# Recognizing acylphosphatase with a nanobody

A patch of protein built from helix, loop and strand asks a binder to do two kinds of chemistry at once. Exposed backbone groups and hydroxyls give up their water only for well-placed polar partners, while aromatic rings, proline and methionine offer surfaces for nonpolar contact. The site considered here, on an acylphosphatase from Flavobacteriales, has all of these features, and the binder is a nanobody. Every structure and binding outcome below is a computational prediction, and none has been measured.

Target sequence: MKSQKIKVRGTVQGVYFRKYTQAKAEELKLKGWVANRLDGSVDILAMGDSDTLEQFKKWLWTGSPGSMVGSVAAEETNPQELEGFSIIDTF

Starting nanobody: QVQLAESGGGLVQAGGSLRLSCAASGRTSSLLTMGWFRQAPGKERDFVAGIILRDGRTYYADSVKGRFTITRDNYKNTLYLQMDSLKPEDTAVYYCKGKLRGSSPYGLYDVWGQGTLVTVSS

Backbone model:
Amino acid sequence: MKSQKIKVRGTVQGVYFRKYTQAKAEELKLKGWVANRLDGSVDILAMGDSDTLEQFKKWLWTGSPGSMVGSVAAEETNPQELEGFSIIDTF
Amino acid sequence: QVQLAESGGGLVQAGGSLRLSCAASGRTSSLLTMGWFRQAPGKERDFVAGIILRDGRTYYADSVKGRFTITRDNYKNTLYLQMDSLKPEDTAVYYCKGKLRGSSPYGLYDVWGQGTLVTVSS
């Protein structure tokens, strides 16, 4: 199991991006969370196998209907003990 | 079904300008966003600029802000990228991308053009 922290930049807030991200992560059976950041970006923790995480990162470039993604940056992190994939509050 | 075709690439001196075009054909009413990406030899495909078709909002990569301008002509279903103050680092194959609404539960997919080569000589 791999764990990645992912930062998404672009027009990604106020466009249902987190809702679509949660739905995609659940389809892929990823664990983690997605949150808006005060600087306008979206942060994601995603845990799953390597191939699935690559599929997920590819999808993030698509996002929600109204979103426009300009960067997807990921770094490896230590896995956390989490259930499911949650939308969490802005931090 | 949407097809994208890029044109306008070529060889240009540093400091020069080019305008790329991306003609969209087919069921273009399903397009939600369009944008430009580029791929230099040995590198991954990078975002350059994008536009949300419904409201015209744009987003630019930091490396091209102030030098590149994305626009569109709704009558011709054509996306443009005006590239000014070109640098050798801008040398790449430039790809047009469209995001479309489909009919499945997630409802979205991407289409890409074939690319047009831009070479900026020093």
């Amino acid at each position: 199991m791999k764990s990645q922290k992912i930062k998404v930049r672009g027009t990604v807030q106020g466009v249902y991006f987190r809702k679509y991200t949660q739905a995609k992560a659940e389809e892929l059976k990823l664990k983690g969370w997605v949150a808006n950041r005060l600087d306008g970006s979206v942060d994601i923790l995603a845990m799953g196998d390597s191939d699935t995480l690559e599929q997920f990162k590819k999808w993030l470039w698509t996002g929600s209907p109204g979103s426009m993604v300009g960067s997807v940056a990921a770094e490896e992190t230590n896995p956390q003990e989490l259930e499911g994939f949650s939308i969490i509050d802005t931090f | 079904q949407v097809q994208l075709a890029e044109s306008g690439g070529g060889l240009v001196q540093a400091g020069g300008s080019l305008r790329l075009s991306c003609a969209a054909s087919g069921r273009t009413s399903s397009l939600l966003t369009m944008g430009w990406f580029r791929q230099a030899p040995g590198k991954e495909r990078d975002f350059v600029a994008g536009i949300i078709l419904r409201d015209g909002r744009t987003y630019y990569a930091d490396s091209v802000k102030g030098r590149f301008t994305i626009t569109r002509d709704n009558y011709k279903n054509t996306l443009y990228l005006q590239m000014d103050s070109l640098k050798p680092e801008d040398t790449a194959v430039y790809y047009c991308k469209g995001k479309l609404r489909g009919s499945s539960p997630y409802g979205l997919y991407d289409v890409w053009g074939q690319g047009t080569l831009v070479t900026v000589s020093s």

Residues are numbered sequentially along each chain, without an antibody numbering scheme. The site includes a target helix ending in W61 and T62, a loop from G63 to S67, and the strand that follows from M68 to G70. Beside them lie a second strand carrying G10 and T11 and a helix carrying K19, Y20 and A23. All substitutions are in the nanobody, and each variant is made from and compared with the current lead, initially the starting sequence.

## T33Y and L108F

T33 in CDR1 grazes target P65 and S67, while L108 in CDR3 rests against target T62, S64 and P65. Making both aromatic is predicted to impair binding severely, and no reliable complex emerges. Either ring could crowd the target loop, but their effects cannot be separated.

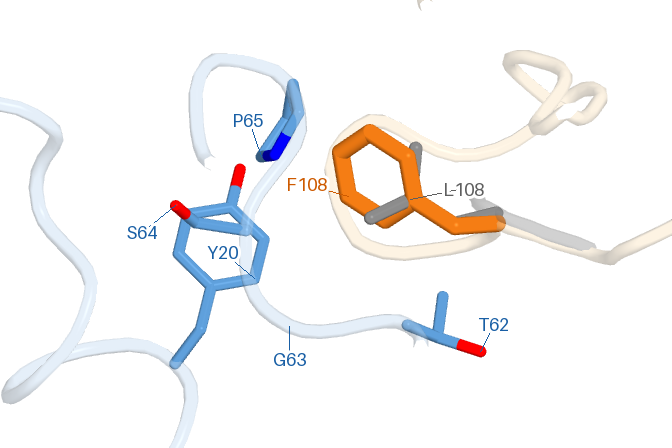
L108F, with the variant laid onto the earlier pose near target Y20 and T62 to P65, shows the old side chain in gray, the new in orange and target residues in blue. Throughout, dashed lines are the polar contacts of just the one model drawn; the text follows the consensus of the predictions, so the two can differ.

## D110R

D110 in CDR3 forms a hydrogen bond with target T62. The arginine variant is expected to be a weaker binder. R110 only brushes T62, and nanobody F37 loses its contact with target W61, although new contacts appear with target M68 and R9. A carboxylate accepts hydrogen bonds whereas arginine donates them, so the substitution probably removes a suitable partner for the threonine.

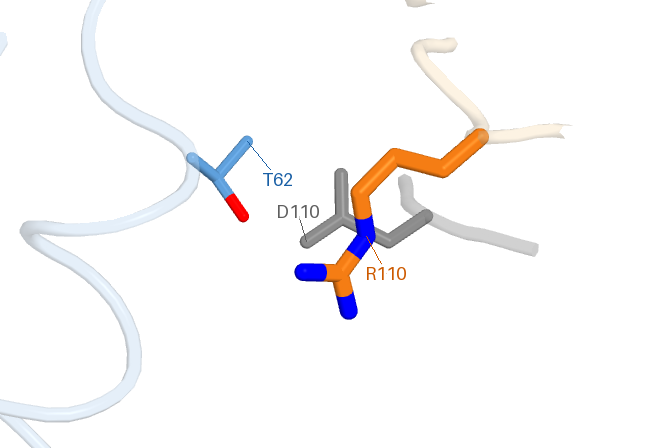
D110R is shown beside target T62.

## R57Y and L108Y

R57 in CDR2 lies at the margin of target T11, V15 and M68, and L108 covers target T62, S64 and P65. Two tyrosines bring a large predicted loss, with no dependable binding geometry. This second pairing with a ring at 108 suggests limited room there, though R57Y could equally be responsible.

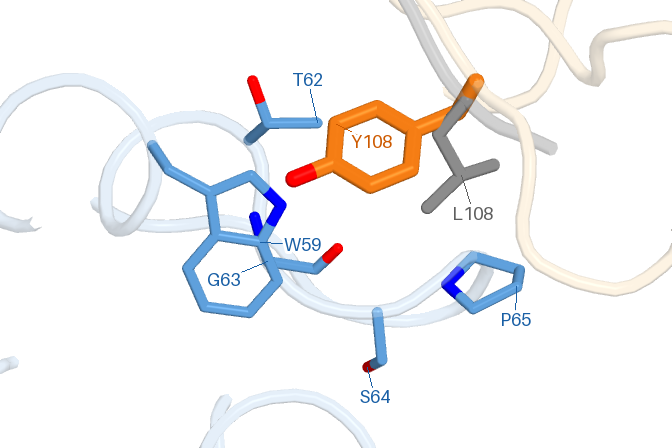
L108Y is laid onto the earlier pose near target W59 and T62 to P65.

## K99H and D110H

K99 in CDR3 forms hydrogen bonds to the backbone of target T62, S64, P65 and S67, and to the S67 side chain. D110 supplies another bond to T62. With histidine at both positions, the nanobody is far less likely to bind, by the model, and cannot be placed with confidence. Histidine is shorter than lysine and mostly neutral, so it probably cannot take over this network, but the change at 110 may also contribute.

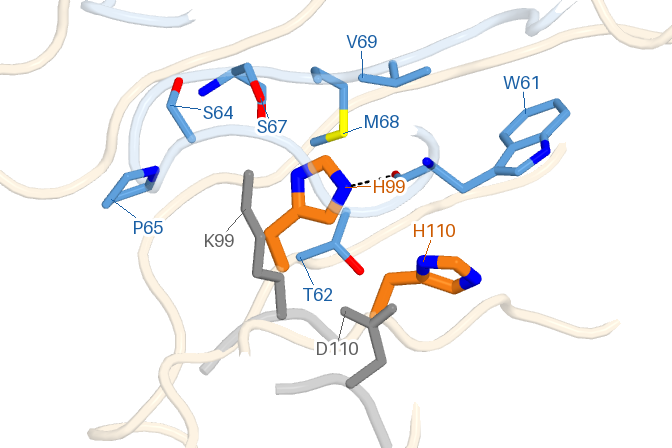
K99H and D110H appear with target W61, T62, S64, P65 and S67 to V69.

## R57Y and R101K

R57 makes its glancing contacts with target T11, V15 and M68, and R101 in CDR3 leans on target P65. Replacing both is predicted to impair binding greatly, leaving no credible pose. Such modest contacts do not explain so large an effect. R57Y is common to two sharply weakened variants, but is never tested alone.

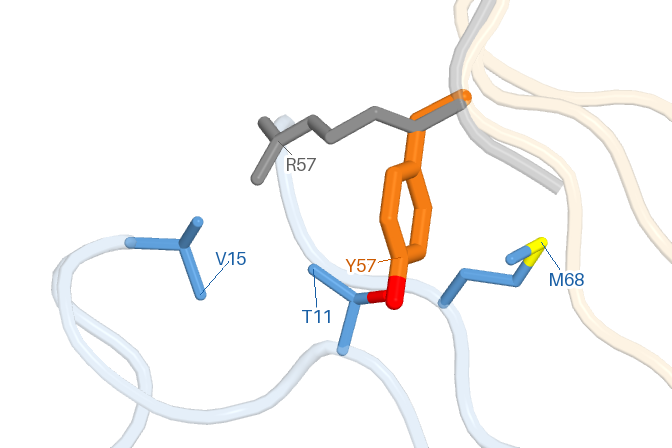
R57Y is laid onto the earlier pose near target T11, V15 and M68.

## L32P and I52V

L32 in CDR1 touches target P65, and I52 in CDR2 lies against target T11 and M68. The double substitution gives a large predicted loss and no trustworthy complex. Proline restricts the backbone and may distort CDR1, although the smaller side chain at 52 cannot be excluded as a cause.

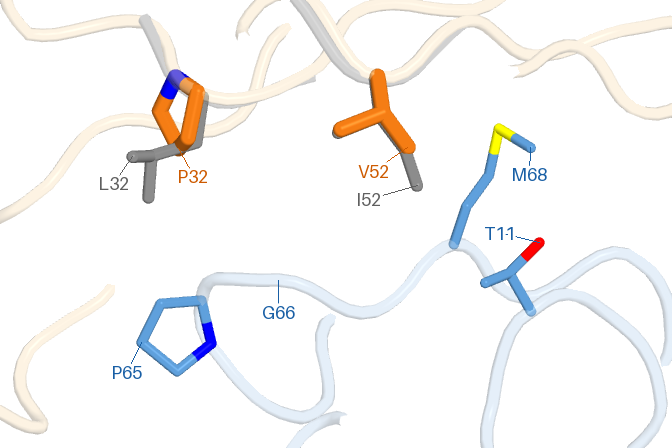
I52V and L32P are laid onto the earlier pose near target T11, P65, G66 and M68.

## K99L

This variant changes only K99, the hydrogen-bond donor to target T62, S64, P65 and S67. It is expected to be a much weaker binder, and the model finds no convincing placement. Leucine offers hydrocarbon surface but no polar tip. The likely lesson, consistent with the histidine variant, is that the backbone carbonyls where this helix turns into a loop need a long, positively charged donor.

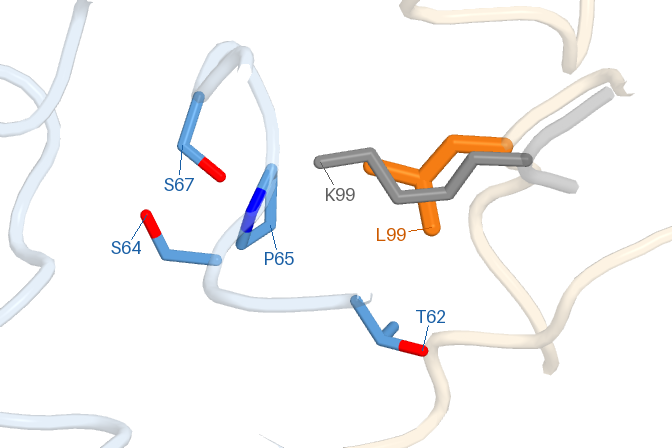
K99L is shown with target T62, S64, P65 and S67.

## G50V and I52P

In CDR2, G50 just reaches target M68, while I52 contacts both M68 and T11. Together the substitutions make the nanobody far less likely to bind, by the model, with no well-defined pose. A branched residue in place of glycine may not fit, and proline may disturb the local backbone. The starting sequence remains the current lead.

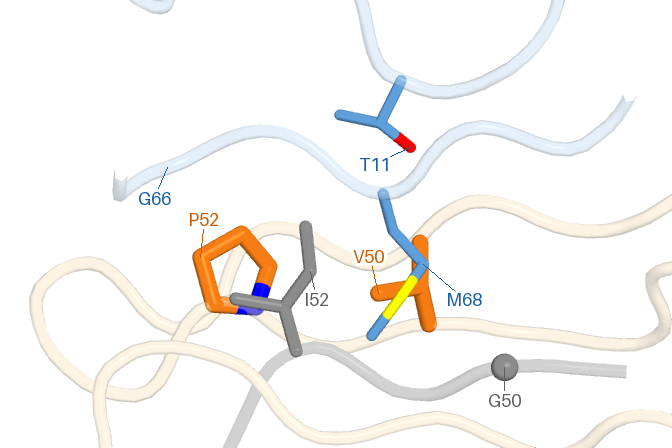
I52P and G50V appear with target T11, G66 and M68.

## G35L

G35 in CDR1 has no side chain and no persistent contact with the target. Leucine here is predicted to improve binding. L35 settles against target M68, while nanobody L108 loses contact with target S64. The leucine probably fills vacant space beside the methionine, whose flexible, nonpolar side chain suits an aliphatic neighbor. G35L is carried forward in the current lead.

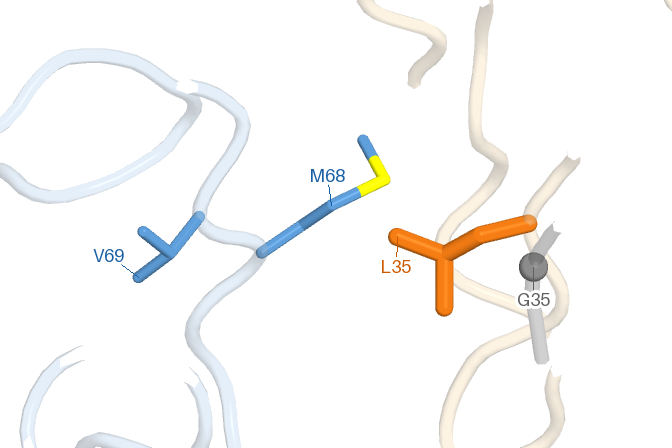
G35L is shown beside target M68 and V69.

## L108V

In the current lead, L108 lies against target T62 and P65. Shortening it to valine leaves predicted binding about the same. V108 keeps both contacts, suggesting that a smaller aliphatic group is sufficient. Nanobody T33 and Y59 gain contact with target M68, and nanobody K97 bonds to the backbone of target W61, without a net benefit. The substitution is not retained.

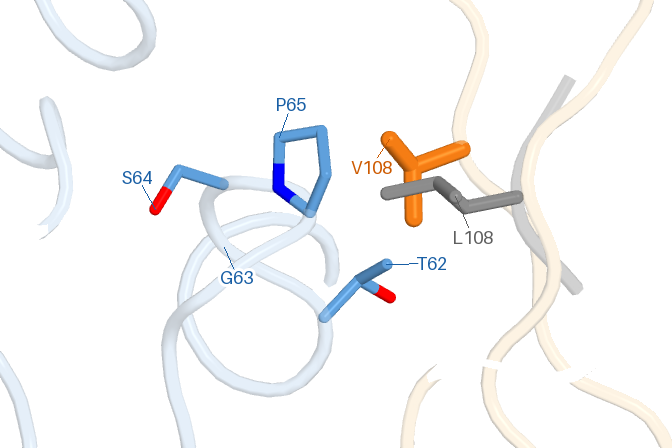
L108V is shown with target T62, G63, S64 and P65.

## I52N and G107E

I52 contacts target T11 and M68, whereas G107 in CDR3 has no lasting target contact. This variant is expected to be a stronger binder. N52 only skims target G66 and M68, and E107 remains without a steady partner. Elsewhere, nanobody T33 meets target M68, Y59 meets target T11, and K97 bonds to the backbone of target W61. The benefit may come from a subtle reseating of the nanobody, and cannot be assigned to either substitution. Both enter the current lead.

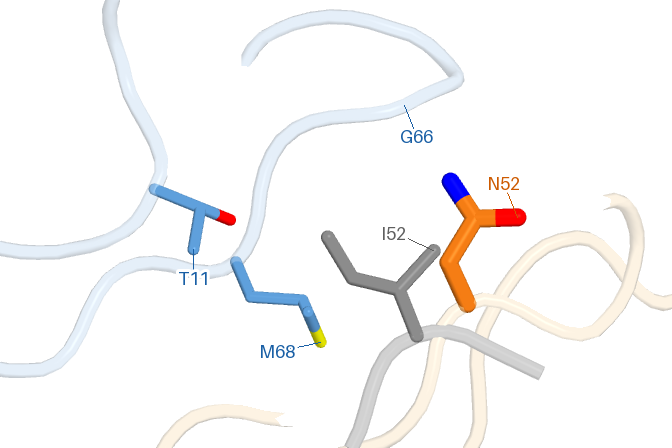
I52N is shown with target T11, G66 and M68.

## R101Y and D110K

R101 now lightly touches target Y20 and P65, and D110 keeps its hydrogen bond to target T62. The pair produces a predicted loss. Y101 lies against P65, but K110 scarcely reaches T62. Nanobody F37 and K97 both lose target W61, and R57 loses target T11. The resemblance to D110R points to the charge reversal, although R101Y is not isolated.

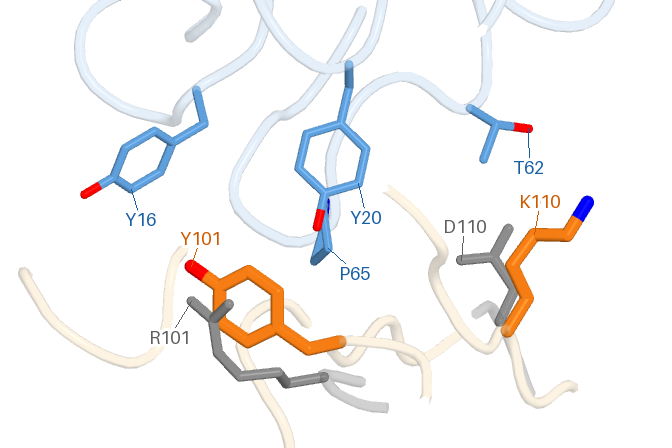
R101Y and D110K appear with target Y16, Y20, T62 and P65, with the old binder laid onto the new pose.

## P105E

P105 in CDR3 makes marginal contact with target Y20. Glutamate brings no clear predicted gain or loss. E105 forms a hydrogen bond to Y20 through its backbone, and nanobody Y106 reaches target K19. At this edge of the site, new contacts may only repay the cost of lost rigidity and displaced water. The current lead keeps proline.

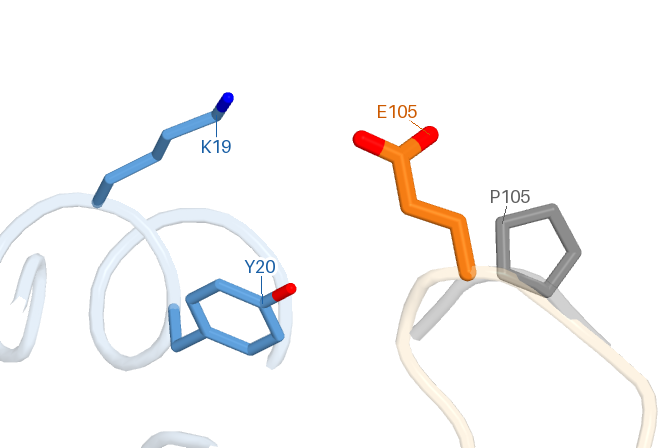
P105E is shown beside target K19 and Y20.

## L32Y

L32 rests on target P65. With tyrosine, the nanobody is about as likely to bind, by the model. Y32 covers the same proline, and nanobody Y59 gains contact with target M68. Aromatic rings often pair well with proline, but here the ring seems merely to match leucine, and it is not adopted.

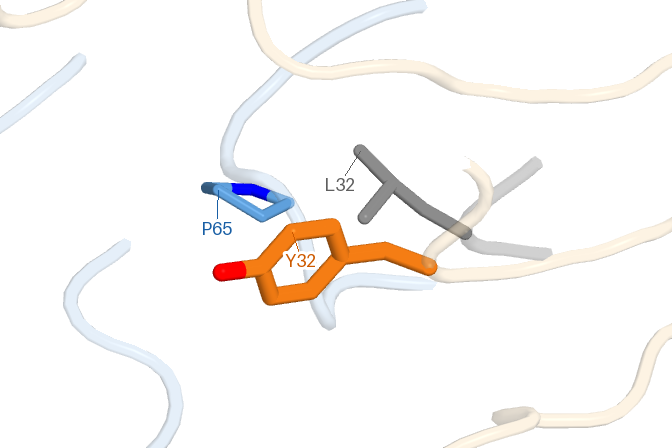
L32Y is shown against target P65.

## D110Q

This variant replaces D110, the hydrogen-bond partner of target T62, with a neutral amide. The change is predicted to impair binding. Q110 touches T62 without bonding to it, and nanobody K97 loses its bond to the backbone of target W61. Taken with the arginine, histidine and lysine variants, this suggests that avoiding positive charge is not enough. The short carboxylate probably matters both for its geometry and for balancing the nanobody's nearby lysines.

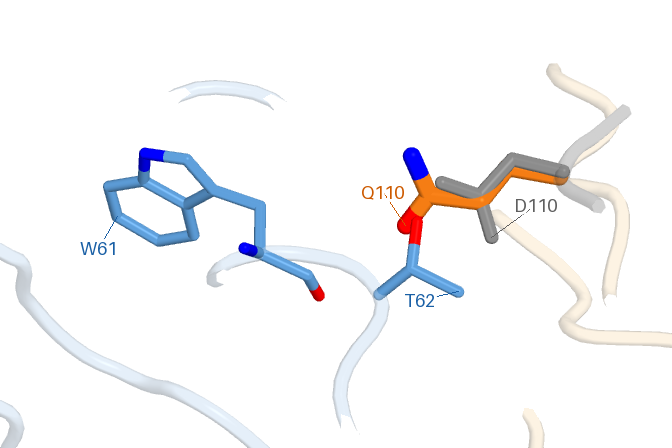
D110Q is shown with target W61 and T62.

## N52Y

N52 sits in slight contact with target G66 and M68. The tyrosine variant is expected to bind about equally well. Y52 lies against target P65 and G66, nanobody T33 bonds to the P65 backbone, and nanobody Y59 trades target T11 for M68. The position appears to accommodate a ring without profiting from it, so asparagine stays.

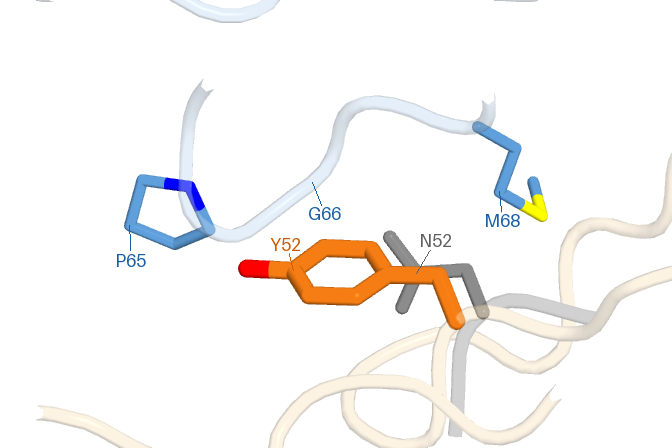
N52Y is shown with target P65, G66 and M68.

## L32F and L108V

L32 contacts target P65, and L108 now spans target Y20, S64 and P65. Changing both yields a predicted gain. F32 stays on P65, while V108 keeps leucine's contacts and adds target T62. Nanobody T33 bonds to the P65 backbone and touches target G66, and Y106 meets target K19, though K99 loses its side-chain packing against T62.

The two residues may let the nanobody close more snugly around the proline. L108V alone makes little difference in an earlier lead and L32F is never tested singly, so neither can take the credit. Both are kept.

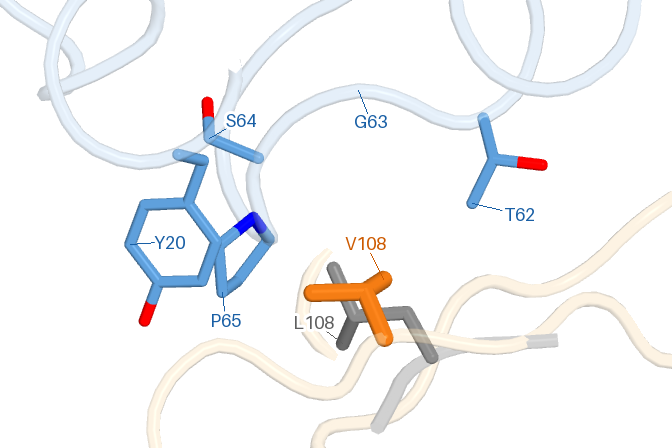
L108V is shown with target Y20 and T62 to P65.

## The resulting nanobody

The best design overall carries L32F, G35L, I52N, G107E and L108V. It is expected to be a much stronger binder than the starting nanobody, and its interface is modelled with confidence.

Final sequence: QVQLAESGGGLVQAGGSLRLSCAASGRTSSLFTMLWFRQAPGKERDFVAGINLRDGRTYYADSVKGRFTITRDNYKNTLYLQMDSLKPEDTAVYYCKGKLRGSSPYEVYDVWGQGTLVTVSS

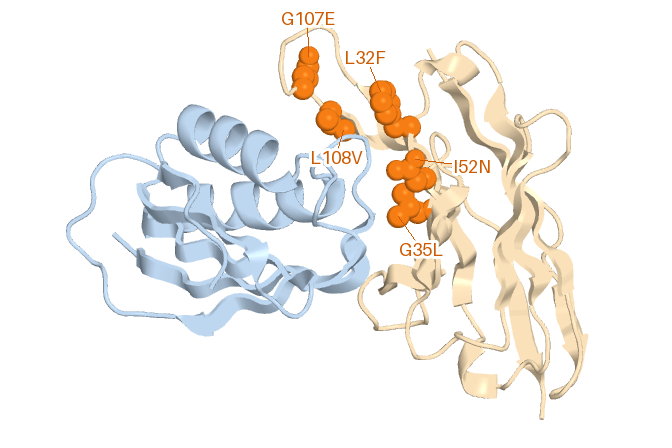
The final complex shows the target in pale blue and the nanobody in pale orange, with side chains that differ from the start as orange spheres.

## What this target asks of a binder

The predictions favor a precise polar center. Nanobody K99 bonds to the backbone of target T62, S64 and S67 and to the S67 side chain, while D110 bonds to T62. These positions call for lysine and aspartate respectively. Nanobody K97, T33 and N52 add hydrogen bonds to the backbone of target W61, P65 and G66, in that order, although position 52 also tolerates tyrosine.

Around this center, the predictions favor fitted nonpolar contact: leucine at 35 against target M68, and phenylalanine at 32 together with valine at 108 around target P65. Aromatic residues complete the interface, with nanobody F37 on target W61, F47 on G70, Y59 on G10 and T11, and Y106 on K19, Y20 and A23.

The clearest changes to avoid are removing the charged donor at 99 and neutralizing or reversing the charge at 110. Rings at 33, 57 or 108, prolines at 32 or 52, valine at 50 and lysine at 101 warrant caution, but the evidence against them comes only from paired substitutions. Extra contacts at the periphery do not by themselves assure a predicted gain.